Nanobody designs against the bacterial transcription elongation factor GreAB

The most distinctive residue of this site is a glutamate: an acidic side chain on a strand, with a methionine and a tyrosine close by. It belongs to GreAB, a bacterial factor that helps stalled RNA polymerase resume transcription. The binder is a nanobody. Structures and outcomes alike are computed: the verdicts reflect how good each interface is predicted to be, and no experiment backs them.

Target sequence: MSTMTSNRTIYITKADMTRLRSLIESMKSSREDLKTLRAELDQAQVVTAEELPEDVISMNSKASLRDLETDELMVYTLVFPAKANIDEGMISVLAPIGTAMLGRKVGDEFAWQIPAGTVRLKVENVLYQPEAAGHFNL
Starting nanobody: EVQLQESGGGLVQAGGSLRLSCAASGSISPRDPMGWYRQAPGKQREVVAVIITDGNIFYVDSVKGRFTISRDNAKNTVYLQMNSLKPEDTAVYYCNVKLLFTEDDDEWGKGTLVTVSS

Here is the predicted structure of the unmutated complex.
């Protein structure tokens, strides 16, 4: 699966960094998208929950995404794999769309190249961010 | 695990029609791209048509206006209606799903043979 914007700098809380590092290291996967996520985490700015911008998609955030080709709106919650549930819109951070969502802010656009075309999405809103809501033990 | 089962292939004379079906089992999102690819003998597999939603459909130029892809999410099934078939359409047709919303690898069907005689 390709392609996220590579080598972007993201903001991440210390708690999320610790959990994401542990998760990724347990997988022993050499998938290219996981290598990109590892590199992004290596370069990430680790911040406190209070320092995290409110318009950034963090772990357990609920965000709306606009499909720029169809103008359809999608709402997803970015979760760790154990809580993933497609029918409820809860998307694992390890799924291609979840990996792309992590650390994106309102207004950011990203695209997937698929055979025969490109899917283009824009982050329209962050509807719930645990850090902004004071919910630190998710 | 997702599994894909194609059906509907066969032998048809040029100018004829066939309808291929691909039923998916397992957990897929209605927004996971599904599509049809084909491989003629001695050639590489090529995309034919891909659908995400009714508003997001792609066709390779050689089939535009002749082939129609559609999707029934209630049945987890994608279809390829193939009209005005040409001998150049002869190939094994494979169903594919790109799993964007799970951690699983993309899946392919085993293929169904379409032979178009002149």
């Amino acid at each position: 699966m390709s392609t996220m914007t590579s080598n972007r700098t993201i903001y991440i809380t210390k708690a999320d960094m610790t959990r994401l590092r542990s998760l990724i290291e347990s997988m022993k996967s050499s998938r290219e998208d996981l290598k990109t996520l590892r590199a992004e985490l290596d370069q990430a700015q680790v911040v406190t929950a209070e320092e995290l911008p409110e318009d950034v998609i963090s772990m357990n955030s609920k965000a709306s995404l606009r499909d720029l080709e169809t103008d359809e709106l999608m709402v997803y919650t970015l979760v760790f794999p154990a809580k993933a549930n497609i029918d409820e819109g809860m998307i694992s951070v390890l799924a291609p769309i979840g990996t792309a969502m992590l650390g994106r802010k309102v207004g950011d656009e990203f695209a997937w190249q698929i055979p025969a075309g490109t899917v283009r999405l824009k982050v329209e809103n962050v509807l719930y961010q645990p850090e902004a809501a004071g919910h630190f033990n998710l | 695990e997702v599994q894909l089962q194609e059906s509907g292939g066969g032998l048809v004379q040029a100018g004829g029609s066939l309808r291929l079906s691909c039923a998916a089992s397992g957990s897929i999102s209605p927004r996971d791209p599904m599509g049809w690819y084909r491989q003629a003998p001695g050639k590489q597999r090529e995309v034919v048509a891909v659908i995400i939603t009714d508003g997001n459909i792609f066709y390779v130029d050689s089939v535009k206006g002749r082939f129609t892809i559609s999707r029934d999410n209630a049945k987890n099934t994608v279809y390829l209606q193939m009209n005005s078939l040409k001998p150049e359409d002869t190939a094994v047709y494979y169903c594919n799903v790109k799993l964007l919303f799970t951690e699983d690898d993309d899946e392919w069907g085993k293929g169904t043979l379409v032979t178009v005689s002149s």

Numbering runs sequentially along each chain, not by an antibody scheme. The glutamate is the target's Glu72, near Met74 and Tyr76. In the starting model, the binder's Arg31 (CDR1) forms a salt bridge with it. Phe101 (CDR3) lies against the target's Tyr76, Ile91 and Ile97, and Phe58 (CDR2) covers Ala116. Each design below changes the current lead, which at first is this starting nanobody.

Design 1. The substitutions are phenylalanine in place of Arg31 (CDR1), isoleucine in place of Phe58 (CDR2) and isoleucine in place of Thr102 (CDR3). Together they are expected to reduce affinity sharply, and the lead stays. Arg31 had paired with the target's Glu72 and covered Met74, Phe58 had covered Ala116, and Thr102 had only grazed the surface. None of the three new side chains can be placed reliably. A likely factor is that phenylalanine has no charge to offer Glu72.

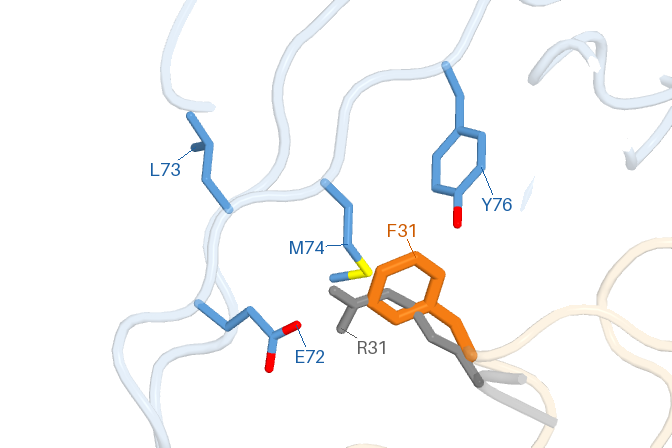
Phenylalanine in place of Arg31, with the old side chain gray, the new one orange and the target's Glu72, Leu73, Met74 and Tyr76 blue. In every panel, a dashed line is a polar contact in that particular model; the discussion ignores those that don't recur across predictions.

Design 2. Here isoleucine replaces Gly55 (CDR2) and tyrosine replaces Phe101 (CDR3). The pair is expected to enhance affinity, and it becomes the current lead. Gly55 had little to offer Thr70, whereas Ile55 rests against it. Tyr101 keeps Phe101's contacts with Tyr76, Ile91 and Ile97 and adds Ile86. The binder's Arg31 also gains a salt bridge with Asp67. Greater nonpolar coverage may help, though the two changes are not separated.

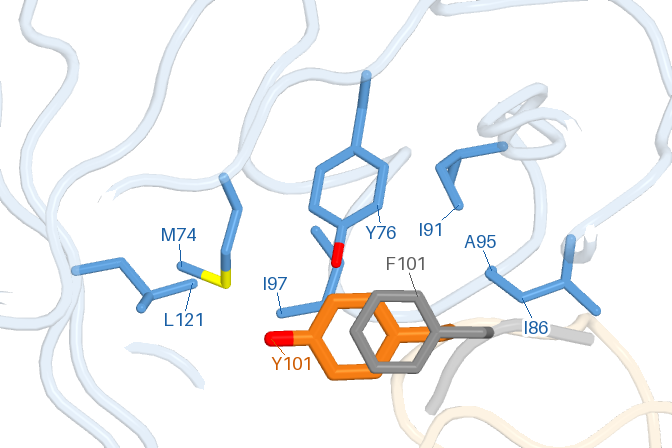
Tyrosine in place of Phe101, among the target's Met74, Tyr76, Ile86, Ile91, Ala95, Ile97 and Leu121.

Design 3. Leucine in place of Ile52 and tryptophan in place of Phe58, both in CDR2, join serine in place of Tyr101 in CDR3. A large loss of affinity is expected, so the lead is unchanged. Ile52 had covered Ile114, Phe58 had covered Ala116, and Tyr101 had spanned Tyr76, Ile86, Ile91 and Ile97. The model settles on no dependable position for the replacements. Serine is probably too small to fill tyrosine's place.

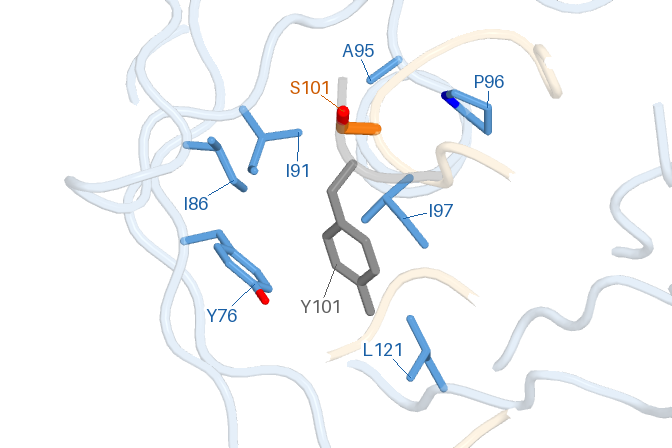
Serine in place of Tyr101, laid onto the earlier design's pose, near the target's Tyr76, Ile86, Ile91, Ala95, Pro96, Ile97 and Leu121.

Design 4. Two CDR3 substitutions are made: phenylalanine in place of Tyr101 and threonine in place of Glu103. They are expected to reduce affinity strongly, and the lead is kept. Phe101 retains all four of tyrosine's neighbors. Glu103 had made a backbone hydrogen bond to the target's Arg31, another hydrogen bond to Ser92, and contact with Leu94; Thr103 has only faint contact with Arg31 and Ala95. Losing the acid beside a basic residue may matter, but the lost tyrosine hydroxyl could contribute too.

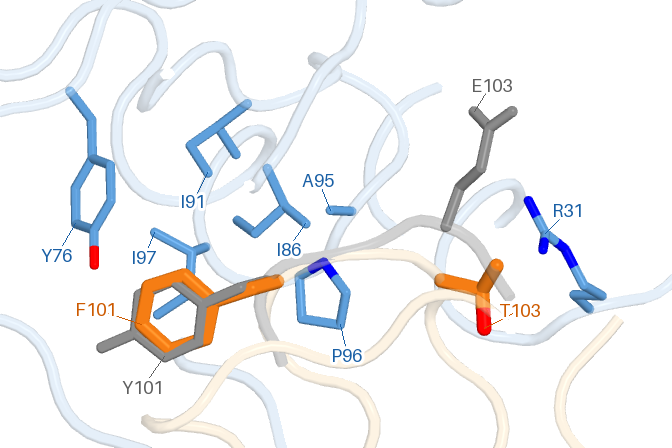
Phenylalanine in place of Tyr101 and threonine in place of Glu103, with the target's Arg31, Tyr76, Ile86, Ile91, Ala95, Pro96 and Ile97.

Design 5. Isoleucine replaces Ser27 and lysine replaces Arg31, both in CDR1, while phenylalanine replaces Tyr101 in CDR3. The set is expected to reduce affinity, so the lead stands. Residue 27 still only skims Ile86. Lys31 keeps the salt bridge with Glu72 and the contact with Met74 but loses Asp67, while Phe101 gives up Ile91. Glu103 gains contact with Ser92. The lost second salt bridge is a plausible cause, not an isolated one.

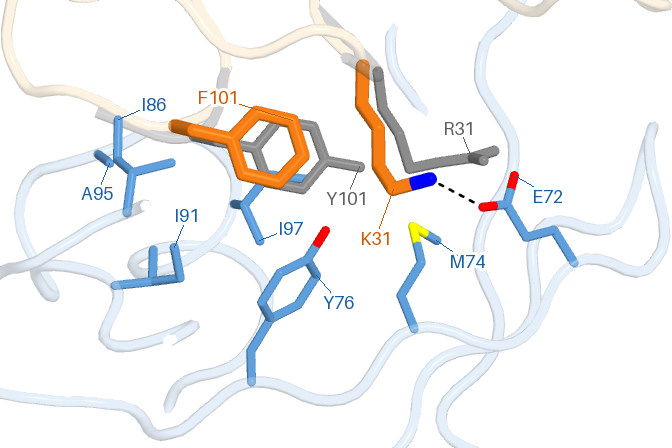
Phenylalanine in place of Tyr101 and lysine in place of Arg31, with the target's Glu72, Met74, Tyr76, Ile86, Ile91, Ala95 and Ile97.

Design 6. Leucine in place of Phe58 (CDR2) is combined with aspartate in place of Glu103 (CDR3). Affinity is expected to be reduced, and the lead does not change. Leu58 still covers Ala116. Asp103 keeps the backbone hydrogen bond to the target's Arg31, the hydrogen bond to Ser92 and the contact with Leu94, and also rests against Ser92. Away from the edits, the binder's Arg31 loses its salt bridge with Asp67. These contacts explain the result only in part.

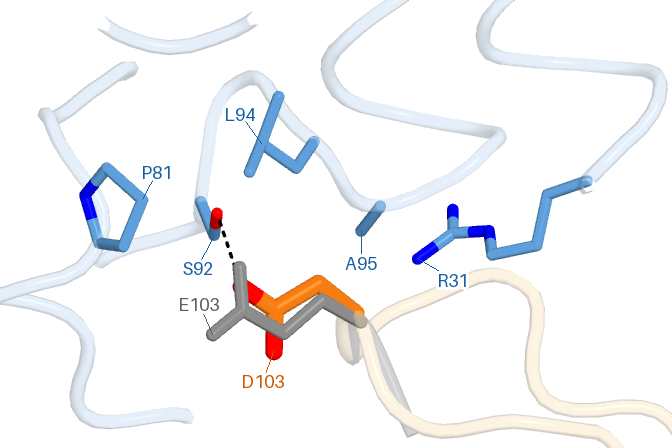
Aspartate in place of Glu103, with the target's Arg31, Pro81, Ser92, Leu94 and Ala95.

Design 7. In CDR2, proline replaces Asp54 and arginine replaces Asn56; in CDR3, aspartate again replaces Glu103. This combination is expected to enhance affinity and becomes the current lead. Arg56 now lies along Glu69 and Thr70, and its side chain hydrogen-bonds to the backbone of Thr118. Pro54 grazes Glu72, which Ile55 now also contacts. Asp103 keeps only Leu94, and Tyr101 loses Ile86. A positive side chain near Glu69 is a sensible reason for the gain, though the changes came together.

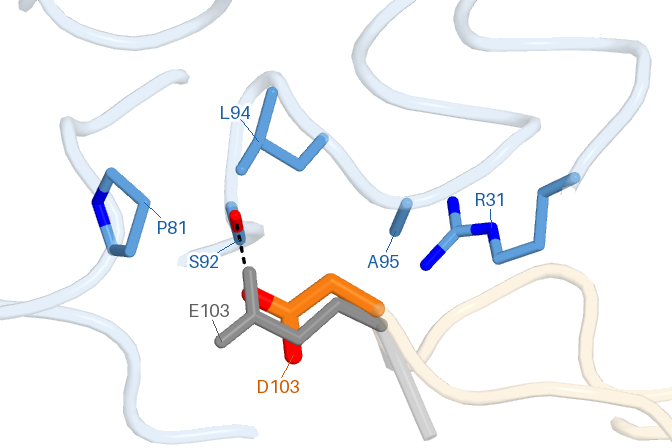
Aspartate in place of Glu103, beside the target's Arg31, Pro81, Ser92, Leu94 and Ala95.

Design 8. Asparagine takes the place of Arg31 (CDR1), and arginine that of Ile55 (CDR2). The expected effect is a severe reduction in affinity; the lead remains. Asn31 has only weak contact with Met74 and Tyr76, and the salt bridge with Glu72 is gone. Arg55 keeps Thr70 and Glu72 and adds a backbone hydrogen bond to Glu72. Arg56 gains salt bridges with Asp67 and Glu69, and Tyr101 regains Ile86. Those gains apparently do not repay the charge lost at position 31.

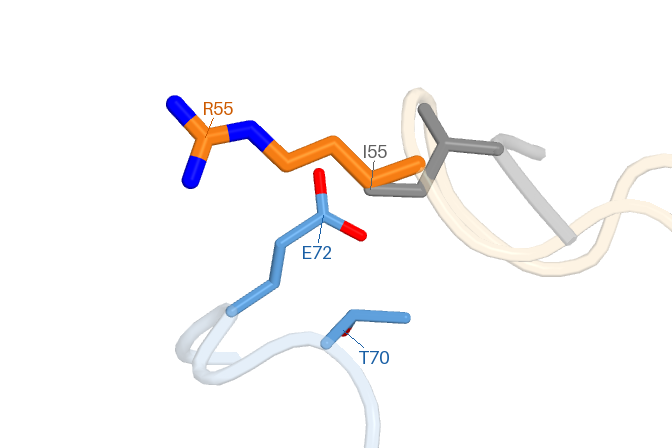
Arginine in place of Ile55, with the target's Thr70 and Glu72.

Design 9. Leucine in place of Ile28 (CDR1) is paired with tryptophan in place of Leu99 (CDR3). The two are expected to reduce affinity greatly, leaving the lead as it was. Both original residues sit at the margin, Ile28 near Ile86 and Leu99 near Pro96, and neither replacement gets a trustworthy placement. The old contacts are too slight to explain so large a drop; tryptophan's bulk is one possible cause.

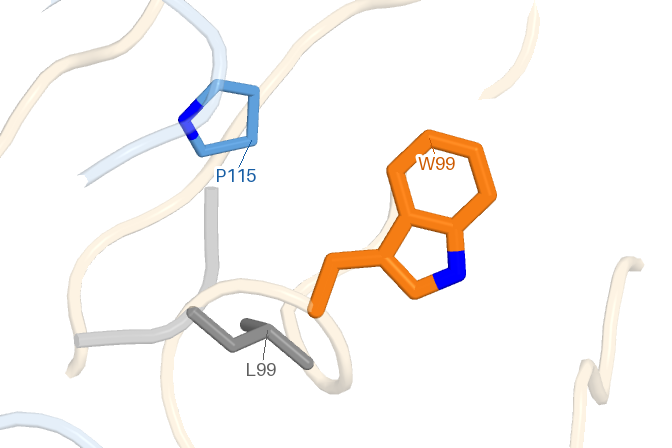
Tryptophan in place of Leu99, with the target's Pro115.

Design 10. Glutamine replaces Ile55 (CDR2), tryptophan replaces Asp103 and glutamine replaces Asp104 (both CDR3). The trio is expected to reduce affinity, so the lead carries on. Gln55 holds Thr70 but loses Glu72. Trp103 touches more than Asp103 did, reaching Met27 and the target's Arg31 as well as Leu94, while residue 104 still only skims Arg31. Removing two acids near that arginine may outweigh the added contact.

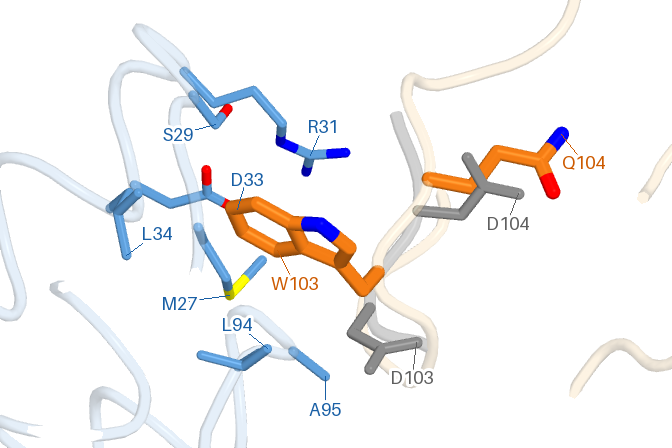
Tryptophan in place of Asp103 and glutamine in place of Asp104, with the target's Met27, Ser29, Arg31, Asp33, Leu34, Leu94 and Ala95.

Design 11. The substitutions are glutamine in place of Arg31 (CDR1) and glutamate in place of Asp104 (CDR3). A steep fall in affinity is expected, and the lead holds. Gln31 turns to Ile86 and hydrogen-bonds through its side chain to the backbone of Met90, abandoning Glu72 and Met74. Glu104 has no lasting contact. Arg56 gains a salt bridge with Glu69 but leaves Thr70, and Ile55 leaves Glu72. Neutral glutamine cannot replace the lost ion pair, which probably counts heavily.

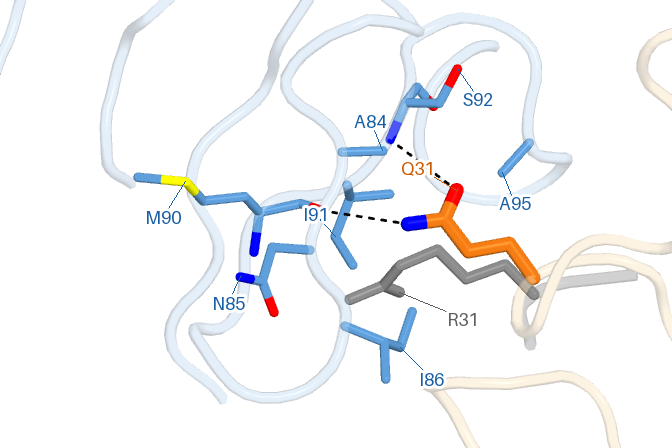
Glutamine in place of Arg31, with the old binder laid onto the new pose, near the target's Ala84, Asn85, Ile86, Met90, Ile91, Ser92 and Ala95.

Design 12. In CDR3, methionine replaces Leu99 and arginine replaces Leu100. The pair is expected to enhance affinity and becomes the current lead. Met99 still just grazes Pro96. Arg100 keeps Trp112 and the backbone-to-backbone hydrogen bond with Ile97, exchanging Val119 for Pro96. Nearby, Thr53 gains a hydrogen bond to Glu72, and Tyr101 reaches Met74 and Trp112. Arginine's long side chain may suit the aromatic surface of Trp112, though Met99 cannot be ruled out as a contributor.

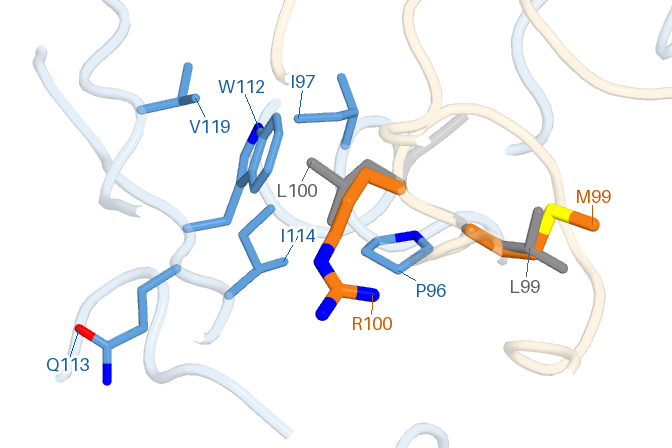
Arginine in place of Leu100 and methionine in place of Leu99, with the target's Pro96, Ile97, Trp112, Gln113, Ile114 and Val119.

Design 13. Lysine stands in place of Arg31 (CDR1) and isoleucine in place of Arg56 (CDR2). Affinity is expected to be reduced by a wide margin, and the lead is retained. In the lead, Arg31 pairs with Glu72, while Arg56 pairs with Glu69, touches Thr70 and hydrogen-bonds to the backbone of Thr118. Neither replacement can be positioned with confidence. Isoleucine cannot pair with Glu69, a likely part of the loss.

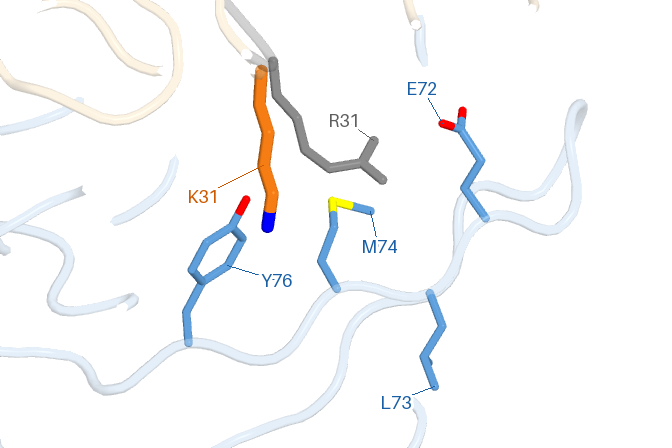
Lysine in place of Arg31, laid onto the earlier design's pose, with the target's Glu72, Leu73, Met74 and Tyr76.

Design 14. Lysine replaces Arg56 (CDR2), arginine replaces Lys98 and lysine replaces Arg100 (both CDR3). These exchanges are expected to reduce affinity, so the lead persists. Lys56 keeps the salt bridge with Glu69 and the bond to the Thr118 backbone but leaves Thr70. Arg98 still covers Ile114, and Lys100 keeps its neighbors and adds a hydrogen bond to Ser2. Tyr101, however, loses Met74 and Trp112. Positive charge alone seems insufficient here.

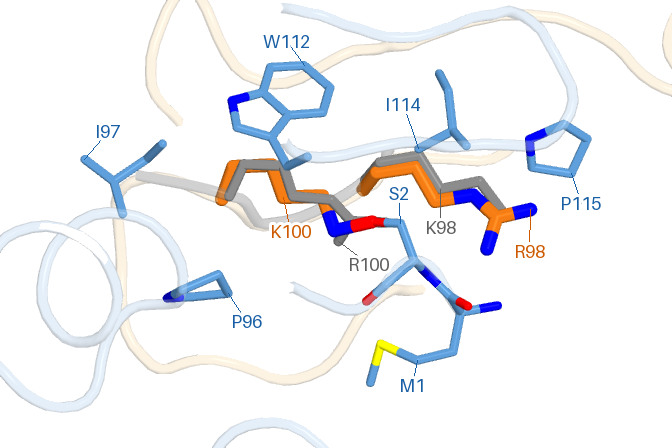
Lysine in place of Arg100 and arginine in place of Lys98, with the target's Met1, Ser2, Pro96, Ile97, Trp112, Ile114 and Pro115.

Design 15. Two neighbors in CDR1 change: phenylalanine in place of Ile28 and aspartate in place of Ser29. They are expected to reduce affinity markedly, and the lead is untouched. Phe28 finds no stable partner, while Asp29 still rests against Ile86. In CDR2, Thr53 loses its hydrogen bond to Glu72 and Ile55 its contact there. An extra negative charge may be unwelcome at a site rich in acids.

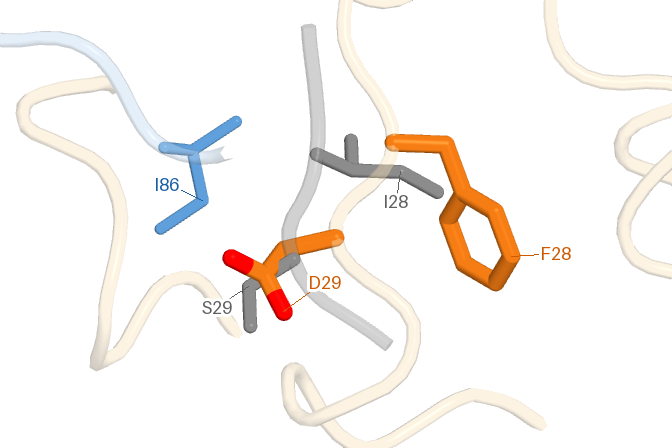
Aspartate in place of Ser29 and phenylalanine in place of Ile28, with the target's Ile86.

Design 16. Tyrosine replaces Pro54 (CDR2) and methionine replaces Tyr101 (CDR3). The forecast is a heavy reduction in affinity; the lead stays put. The whole binder shifts. Met101 sits against Trp112, Ile114 and Pro115, giving up Met74, Tyr76 and Ile97, while Tyr54 has no settled contact. Arg31 moves to Ile86 and loses its salt bridge with Glu72. Methionine lacks tyrosine's ring and hydroxyl, which may be why the pose is not held.

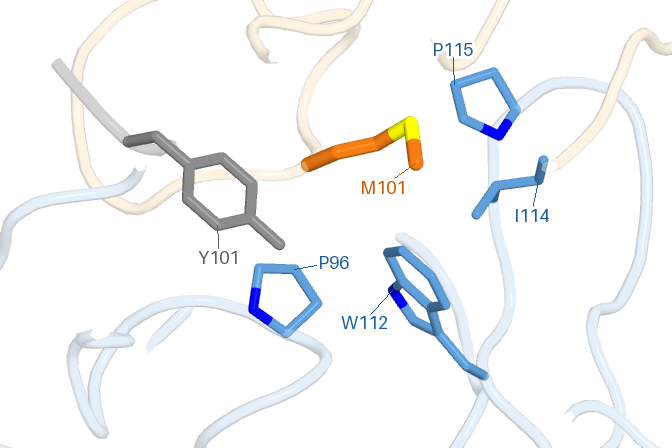
Methionine in place of Tyr101, with the old binder laid onto the new pose, near the target's Pro96, Trp112, Ile114 and Pro115.

Design 17. Isoleucine in place of Val50 and tyrosine in place of Phe58, both in CDR2, accompany isoleucine in place of Tyr101 in CDR3. Affinity is again expected to be reduced by a large amount, with no change of lead. Ile50 adds Pro115 to Ala116, and Tyr58 adds Ile114 and Val119. Yet the pose shifts: Ile101 meets Trp112, Ile114 and Pro115, and Arg31 leaves Glu72 for Ile86. More contact in CDR2 seemingly does not compensate for the lost ion pair.

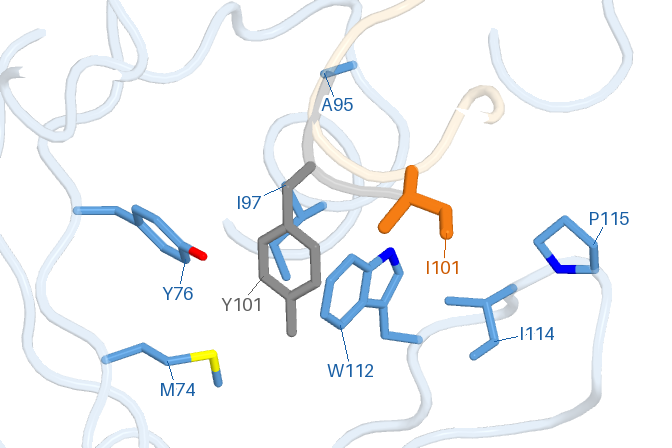
Isoleucine in place of Tyr101, with the target's Met74, Tyr76, Ala95, Ile97, Trp112, Ile114 and Pro115.

Design 18. Arginine replaces Ile55 (CDR2) and phenylalanine replaces Tyr101 (CDR3). The two are expected to reduce affinity severely, and the lead is not displaced. Arg55 hydrogen-bonds through its side chain to the backbone of Thr70 but no longer lies against Thr70 or Glu72. Phe101 keeps Trp112 and touches Ile86, losing Met74, Tyr76 and Ile97. Without its hydroxyl, the ring may be held less well, though Arg55 could also be responsible.

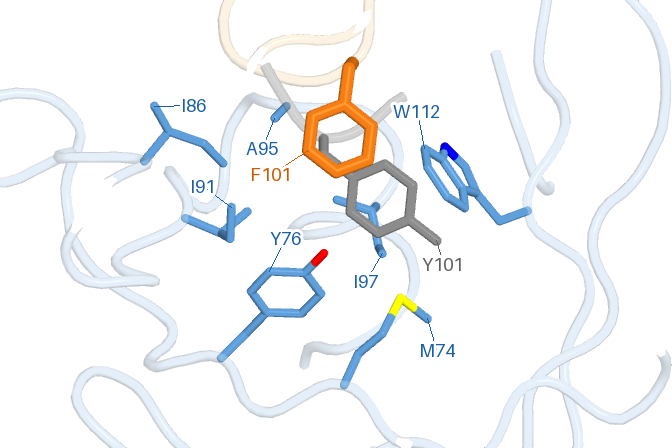
Phenylalanine in place of Tyr101, with the target's Met74, Tyr76, Ile86, Ile91, Ala95, Ile97 and Trp112.

The overall best is Design 12, which is predicted to bind far better than the starting nanobody.

Final nanobody: EVQLQESGGGLVQAGGSLRLSCAASGSISPRDPMGWYRQAPGKQREVVAVIITPIRIFYVDSVKGRFTISRDNAKNTVYLQMNSLKPEDTAVYYCNVKMRYTDDDDEWGKGTLVTVSS

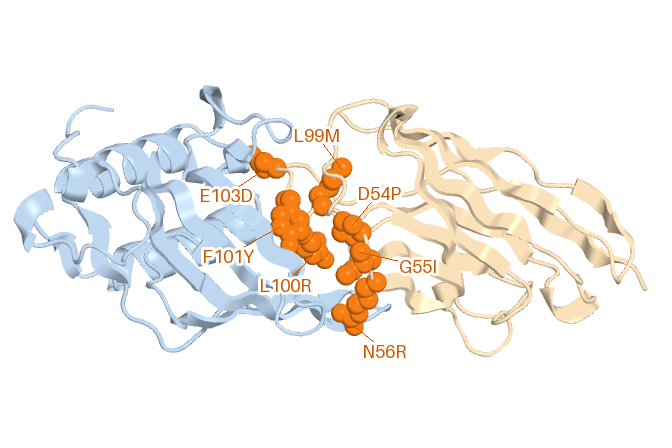
The whole final complex, with the target pale blue, the binder pale orange and the side chains that differ from the start shown as orange spheres.

What this target wants from a binder

The predictions favor a positive side chain facing each of two acids. At position 31 that means arginine, paired with Glu72: phenylalanine, lysine, asparagine and glutamine all appear only in weaker designs. At position 56 arginine pairs with Glu69, and lysine and isoleucine both fall in weaker sets. Position 101 favors tyrosine, set among Met74, Tyr76, Ile97 and Trp112; phenylalanine, serine, methionine and isoleucine all accompany losses. Position 100 favors arginine over Trp112 and Pro96.

Around these, the predictions favor isoleucine at 55, against Thr70 and Glu72, and phenylalanine at 58, over Ala116. Position 103 appears to favor an acid, which in the final model pairs with the target's Arg31. Aspartate there occurs in both a weaker and a stronger set, so its own effect is open.

What to avoid, on these predictions, is a neutral side chain at 31, a small or non-aromatic one at 101, and probably a new acid at 29 or a tryptophan at 99. Every design changes at least two residues, so these are preferences drawn from combinations, not measured effects of single substitutions.